Researcher: A phenylalanine on a loop, beside a helix rich in glutamates, marks this site on pig dynein axonemal light chain 4.

The target sequence is: MGETEGKKDEADYKRLQTFPLVRHSDMPEEMRVETMELCVTACEKFSNNNESAAKMIKETMDKKFGSSWHVVIGEGFGFEITHEVKNLLYLYFGGTLAVCVWKCS

The starting nanobody is: QLQLVESGGGLVQAGGSLRLSCTASGSSYFMGWFRQGPGKEREFVASIFVRTGRQYYADSVKGRFTISRDNAKNTLYLQMNSLKSEDTAVYYCAADRKGDFSGDFEHWGKGTRVTVSS

The predicted pose of the binder on its target:
């Protein structure tokens, strides 16, 4: 197994990755995969328009998993939210962009 | 247990090409290639979302390496062109089968050695 001596700070190492990473999610496996793939698709489709990407993610999630979903996309933000259990995904995209998607009625 | 077996490594002259293969015993959501050169830390090379085909590359290999996958054979490929001495490394295949997308891939092959000579 290829664990290396540079692993001591996984958060710094992961921020240098060019591929998208889930930082935290409590979603079941199938939902997590579908939501991750949607977020990546939306952000790449609307790479210069976070509002449009967020709208696509929210509308798709509302249709697929019921309302109400909320989406924040940006860099360098903190958040503290209440969400329905098993309905949160927080990911890094492109090394600096973060996406937070959650359900709360 | 998912098994990953790399092949295709070898000795090649600078400027040359090699194609690495990684045969998987089952399916996964996200796969990638990593490498570890002499005295260096393991580093990311390329990755692919299995279902959508979206690809990602380290800056050091963009334009020279191409990741691809034959889904019917559960085989991941890395086409390496315009090889340089700094590409000398053991190349590892990795897979995320649970869909965690954490960057800490659960499954790793034993690696295949690539040596690029002048």
């Amino acid at each position: 197994m290829g664990e290396t001596e540079g692993k001591k700070d996984e958060a710094d190492y992961k921020r240098l990755q060019t591929f998208p990473l889930v930082r935290h999610s409590d979603m079941p496996e199938e939902m997590r995969v579908e939501t991750m793939e949607l977020c990546v698709t939306a952000c790449e489709k609307f790479s210069n328009n976070n509002e449009s990407a967020a709208k696509m993610i929210k509308e798709t999630m509302d249709k697929k998993f019921g309302s109400s979903w909320h989406v924040v996309i940006g860099e360098g933000f903190g958040f503290e939210i209440t969400h329905e259990v098993k309905n949160l995904l927080y990911l890094y995209f492109g090394g600096t962009l973060a996406v937070c998607v959650w359900k709360c009625s | 247990q998912l098994q990953l077996v790399e092949s295709g490594g070898g000795l090649v002259q600078a400027g040359g090409s090699l194609r690495l293969s990684c045969t998987a015993s089952g399916s996964s959501y996200f796969m990638g290639w990593f490498r570890q050169g002499p005295g260096k830390e393991r580093e990311f090379v390329a990755s692919i979302f299995v279902r959508t085909g979206r690809q990602y590359y380290a800056d050091s290999v963009k334009g020279r390496f191409t990741i691809s996958r034959d889904n019917a054979k559960n085989t991941l490929y890395l086409q390496m062109n315009s090889l340089k001495s700094e590409d000398t490394a053991v190349y590892y295949c990795a897979a995320d089968r649970k869909g965690d997308f954490s960057g800490d891939f659960e499954h790793w092959g034993k690696g295949t050695r690539v040596t690029v000579s002048s």

How do they meet?

Modeller: All structures and binding effects here are computed, not measured. Numbering runs sequentially along each chain, without an antibody scheme. The phenylalanine, target F19, touches binder F30, F44 and Y56. Along the helix, binder Y29, R51 and R54 meet target E29, E37 and E44, respectively.

Researcher: Is the S47L, G99W variant a gain or a loss for binding?

Modeller: A large predicted loss against the starting design, our reference until something betters it. Binder L47 presses on target F19, which serine only grazed. Binder G99 made a backbone hydrogen bond to target R32, whereas W99 lies along target F19 to V22. The pose shifts and binder Y29 loses its hydrogen bond, suggesting the added bulk does not fit the original arrangement.

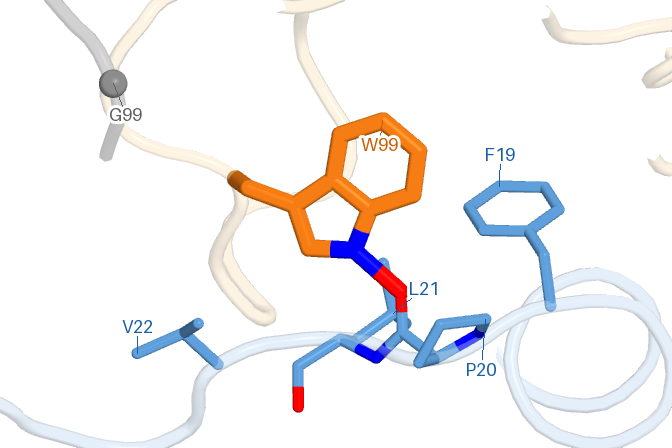
G99W by target F19, P20, L21 and V22, with the old binder laid onto the new pose, the old side chain gray, the new orange and target residues blue. Each close-up shows one of several predicted models, with close polar atoms joined by dashes; a bond that most other predictions lack is treated as absent in the text.

Researcher: Does the F49L, K98R variant bind more tightly than the reference?

Modeller: No, about as tightly in the prediction, so the reference stays. Binder F49 covered target P20, M36 and V40, while leucine reaches only M36. Position 98 keeps its hydrogen bond to target R32, a backbone contact that needs no particular side chain.

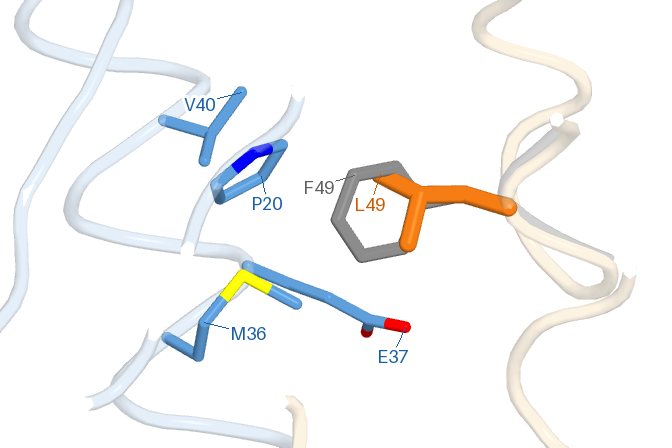
F49L with target P20, M36, E37 and V40.

Researcher: Would the R54L, S102N variant hurt the binder's grip?

Modeller: No, it should improve it, and both replacements enter the reference. Binder L54 gives up arginine's hydrogen bond to target T41 and salt bridge to E44, but still rests against V40 and E44. Position 102 keeps its backbone bond to target K14. Leucine may suit the nonpolar surface around target V40, though neither replacement can be credited alone.

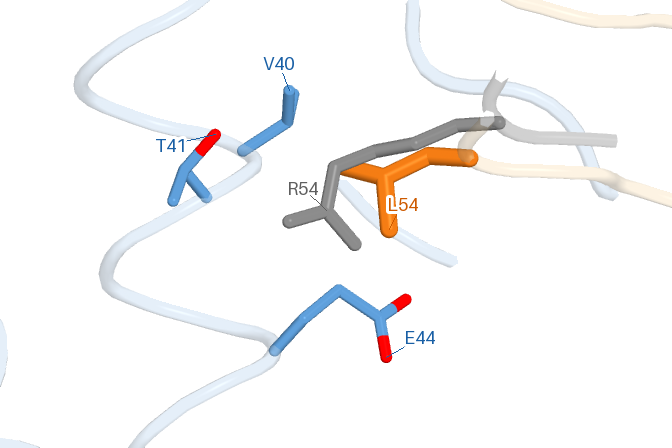
R54L with target V40, T41 and E44.

Researcher: What is the net effect of the S28A, D100L variant?

Modeller: A slight net gain in computed binding, so both are carried forward. Binder position 28 has no lasting contact either way. Position 100 trades a salt bridge with target R32 for glancing contact with V22 and R32, and binder T52 settles against target E37. The bridge seems dispensable, but the contacts hardly explain the gain.

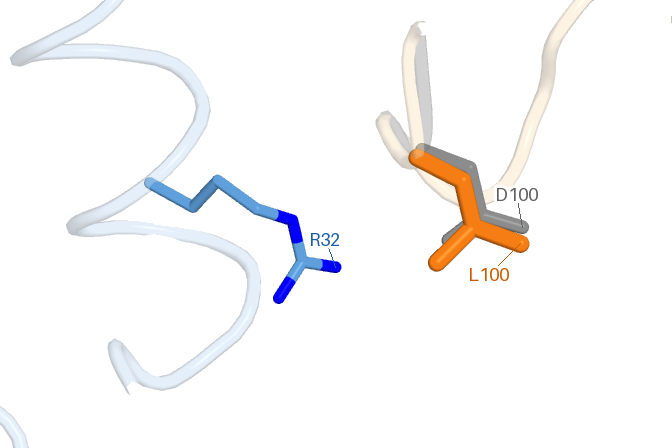
D100L with target R32.

Researcher: In your view, is the S47L, Y56V variant a gain or a loss?

Modeller: Seemingly a large loss, as modelled. Binder L47 again gains contact with target F19, but where Y56 spanned target T18, F19 and P20, valine reaches only P20. Losing the ring's coverage is a plausible cause, although S47L could also contribute.

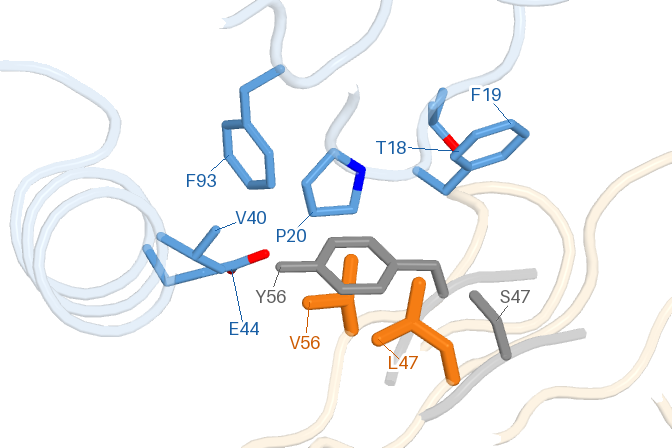
Y56V and S47L with target T18, F19, P20, V40, E44 and F93.

Researcher: Does the Y29S variant bind more tightly than the reference?

Modeller: No, it is predicted to bind far less tightly. Binder Y29 lay against target E29 and V33 and hydrogen-bonded to E29. Serine keeps only the V33 contact. It too has a hydroxyl, but probably lacks the length to deliver it to the glutamate.

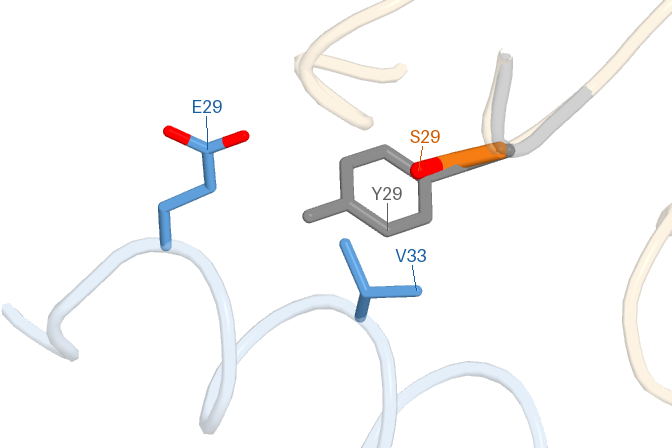
Y29S with target E29 and V33.

Researcher: Would the F49R, D104E variant hurt the grip?

Modeller: Yes, it would greatly weaken predicted binding. Binder F49 sat against target P20, M36, E37 and V40, and binder D104 paired with target K14. The variant cannot be placed reliably, so its contacts are unknown. Burying a charge in that mostly nonpolar patch could be costly, but the two replacements are not separated.

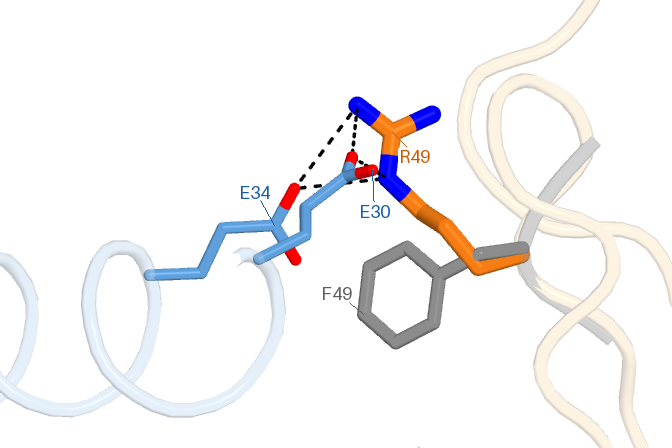
F49R with target E30 and E34, the old binder laid onto the new pose.

Researcher: What is the net effect of the R51S variant?

Modeller: Essentially none is predicted, and the reference stands. Binder R51 leaned on target E37 and formed a salt bridge with it, while serine offers a hydrogen bond instead. A positive charge appears unnecessary here.

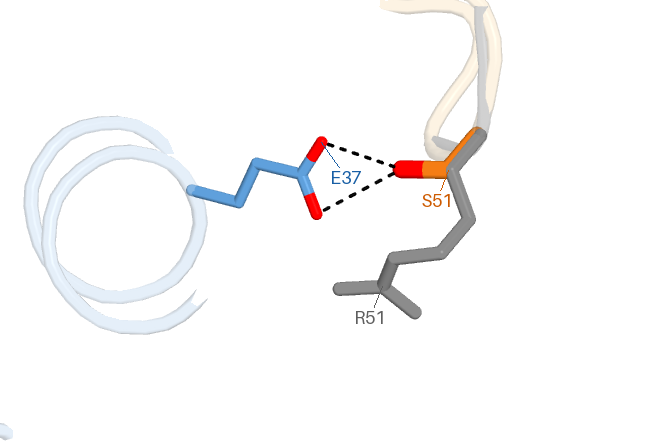
R51S with target E37.

Researcher: Is the R51K, K98R variant a gain or a loss?

Modeller: Seemingly neither; the prediction is a wash, and neither replacement is kept. Binder K51 still touches target E37 without the salt bridge, and binder R98 preserves the backbone bond to target R32. Both swaps conserve charge and leave a long, flexible side chain.

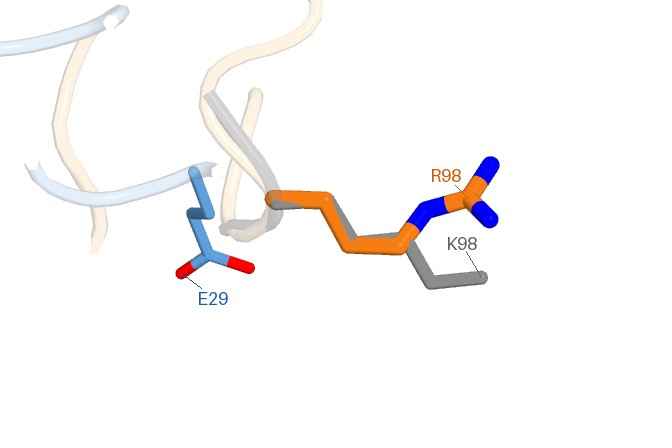
K98R with target E29.

Researcher: Does the F49L, L54R variant bind more tightly than the reference?

Modeller: No, less tightly, as modelled. Binder position 49 drops target P20, E37 and V40, keeping M36. Position 54 regains its salt bridge to target E44 but stops nestling against V40 and E44. Since F49L was tolerated earlier, I suspect the arginine, or both positions leaving V40 at once.

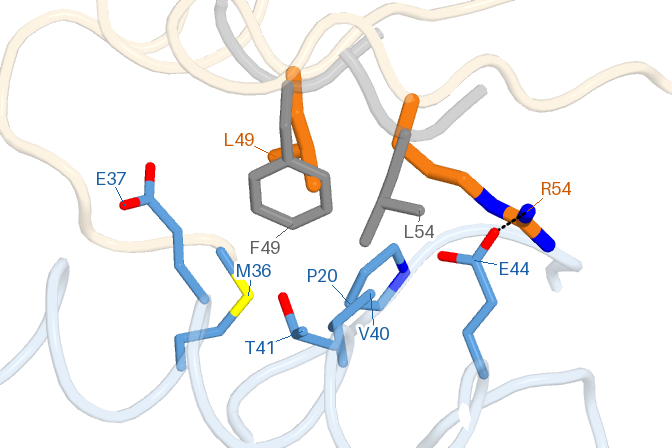
F49L and L54R with target P20, M36, E37, V40, T41 and E44.

Researcher: Would the R97S variant hurt the grip?

Modeller: No, it is expected to improve it, and this becomes the reference. Both arginine and serine merely brush target E29, and binder F49 loses its contact with target E37. These contacts do not explain the gain. A smaller residue might let the binder's loop settle more easily, but that is conjecture.

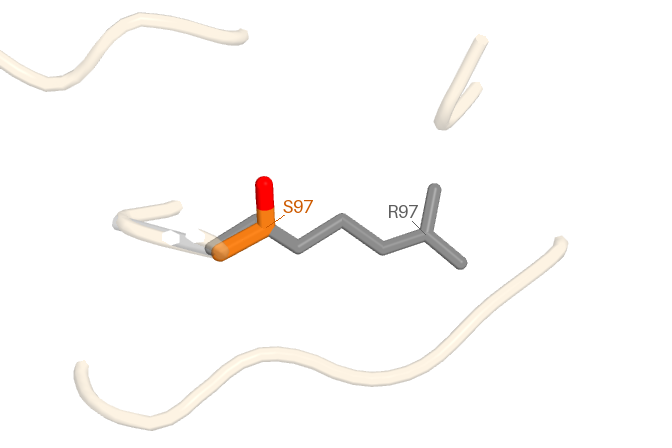
R97S, with no target residue near enough to draw.

Researcher: What is the net effect of the Y56W, S97K variant?

Modeller: A large net loss in predicted binding. Binder W56 still covers target T18, F19 and P20, adding V40 and a hydrogen bond to the T18 backbone, but loses tyrosine's contact and hydrogen bond with target E44. Binder L54 also leaves target V40, perhaps crowded by the larger ring. Binder K97, like serine, only skims target E29, yet it restores a long, positive side chain and may share the blame.

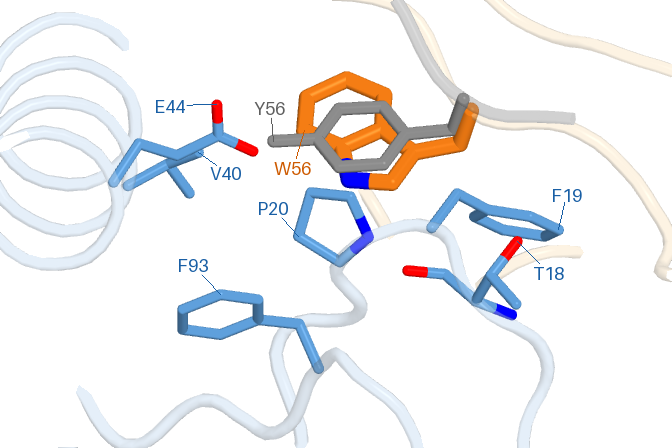
Y56W with target T18, F19, P20, V40, E44 and F93.

Researcher: Would you call the Y29M variant a gain or a loss?

Modeller: A large loss, by the prediction. Methionine finds no stable contact where tyrosine held target E29 and V33. Together with serine's result, this suggests that neither a hydroxyl nor hydrophobic length suffices. Tyrosine combines the two on a rigid ring.

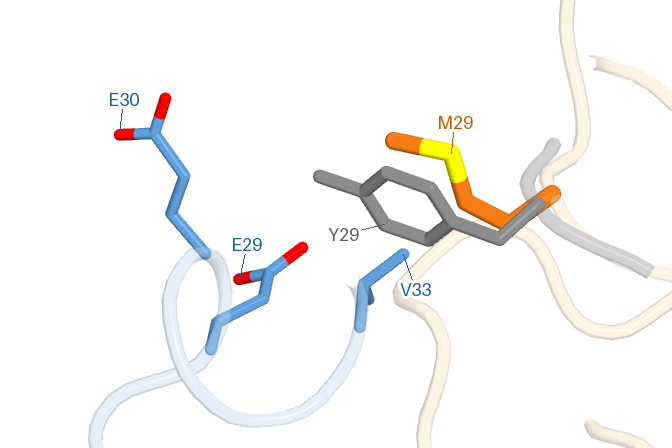
Y29M with target E29, E30 and V33.

Researcher: Does the R51K variant bind more tightly than the reference?

Modeller: No, about equally in the computation, so arginine stays. Lysine remains against target E37 without forming the salt bridge, which again looks optional. Binder Y56 also loses its hydrogen bond to target E44, at no evident cost.

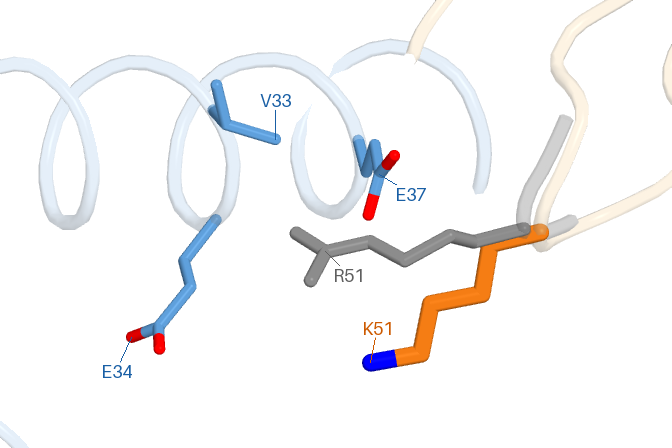
R51K with target V33, E34 and E37.

Researcher: Would the Y56S variant hurt the grip?

Modeller: Yes, modelled binding weakens sharply. Tyrosine bridged target T18, F19 and P20 on the loop and E44 on the helix, whereas serine scarcely reaches target P20, E44 and F93. This single replacement isolates position 56. Since the E44 hydrogen bond can go without harm, the ring's broad contact is probably what matters most.

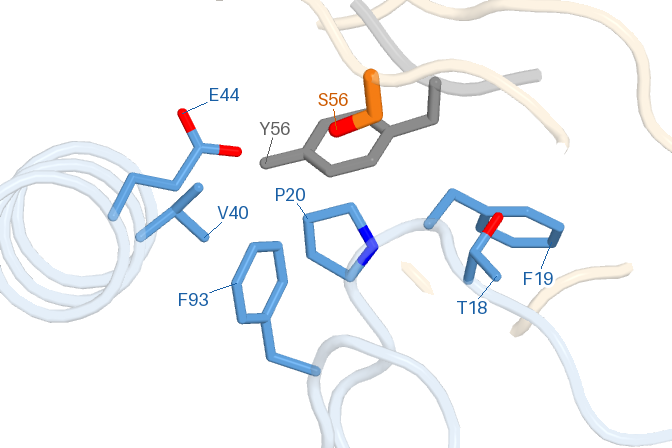
Y56S with target T18, F19, P20, V40, E44 and F93.

Researcher: What is the net effect of the G103N variant?

Modeller: A net loss in expected binding. Glycine lightly touched target F19 and L21, while asparagine presses on target L16 and F19. However, binder R51 and L54 lose their close fit against target E37 and E44, respectively. Adding a side chain may alter the binder's loop enough to disturb its seating on the helix.

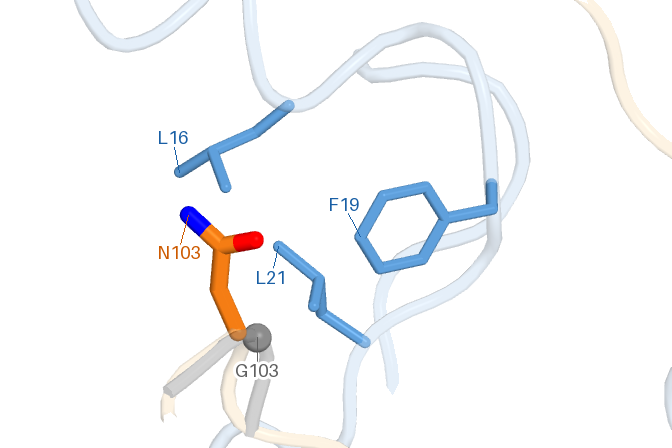
G103N with target L16, F19 and L21.

Researcher: Is the N102K variant a gain or a loss?

Modeller: Seemingly a loss, on the prediction. In the reference, binder N102 only grazes target L21 and V22. Lysine adds hydrogen bonds to the backbone of target V22 and R23, but target E44 loses its contact with binder L54 and its bond to binder Y56. The new bonds apparently do not repay the changes elsewhere.

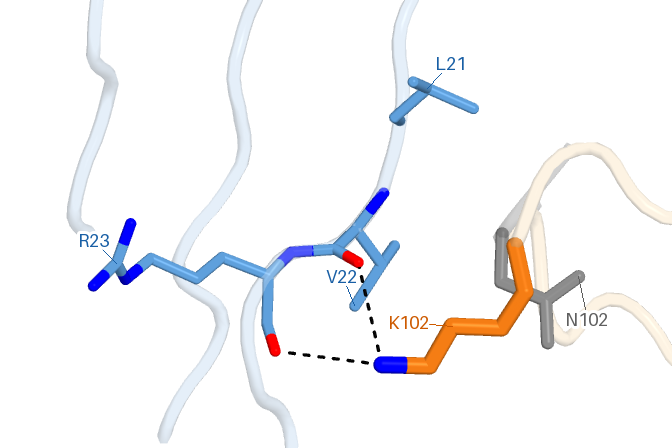
N102K with target L21, V22 and R23.

Researcher: Does the N102E variant bind more tightly than the reference?

Modeller: No, far less tightly, as computed. Asparagine's light contacts give way to a backbone hydrogen bond with target K8, while binder R51 and T52 no longer lie snugly against target E37. Both charges tried at position 102 fare worse, so a compact, neutral residue may fit best, though the local contacts do not show why.

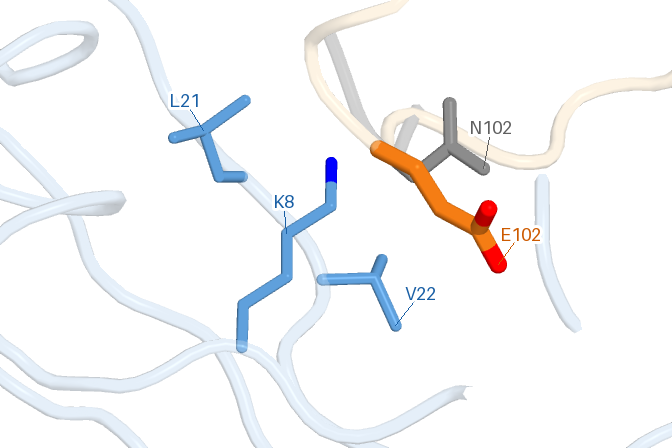
N102E with target K8, L21 and V22.

Researcher: Which design comes out best overall?

Modeller: The one carrying S28A, R54L, R97S, D100L and S102N. Its predicted binding is far better than the starting design's, and its interface is modelled with confidence.

Its sequence is: QLQLVESGGGLVQAGGSLRLSCTASGSAYFMGWFRQGPGKEREFVASIFVRTGLQYYADSVKGRFTISRDNAKNTLYLQMNSLKSEDTAVYYCAADSKGLFNGDFEHWGKGTRVTVSS

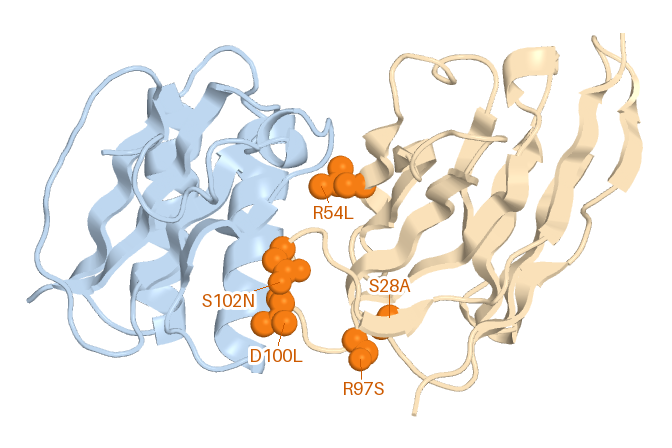
The whole final complex, with the target pale blue, the binder pale orange and side chains that differ from the start as orange spheres.

Researcher: What does this target want from a binder?

Modeller: The predictions favor two binder tyrosines: Y29 against target E29 and V33, and Y56 spanning the target's F19 loop and E44. Nonpolar side chains fill out the interface, with binder F49 over target P20, M36 and V40, and binder L54 by target V40. Binder F30 and F44 meet target F19, and binder F101 covers target V22, V33 and M36, though no variant tests those three phenylalanines.

In the binder's long loop, the predictions favor serine at 97, glycine at 103, a neutral residue at 102 and probably glycine at 99. Salt bridges from binder positions 51, 54 and 100 appear optional, despite the charged helix.

They argue against replacing either tyrosine, putting a charge at binder 102 or enlarging 103. Leucine at binder 47, arginine at 49 and tryptophan at 99 are also suspect, though each appears only in paired replacements. Overall, the predictions favor preserving the fit across the target's loop and helix over adding contacts that disturb it.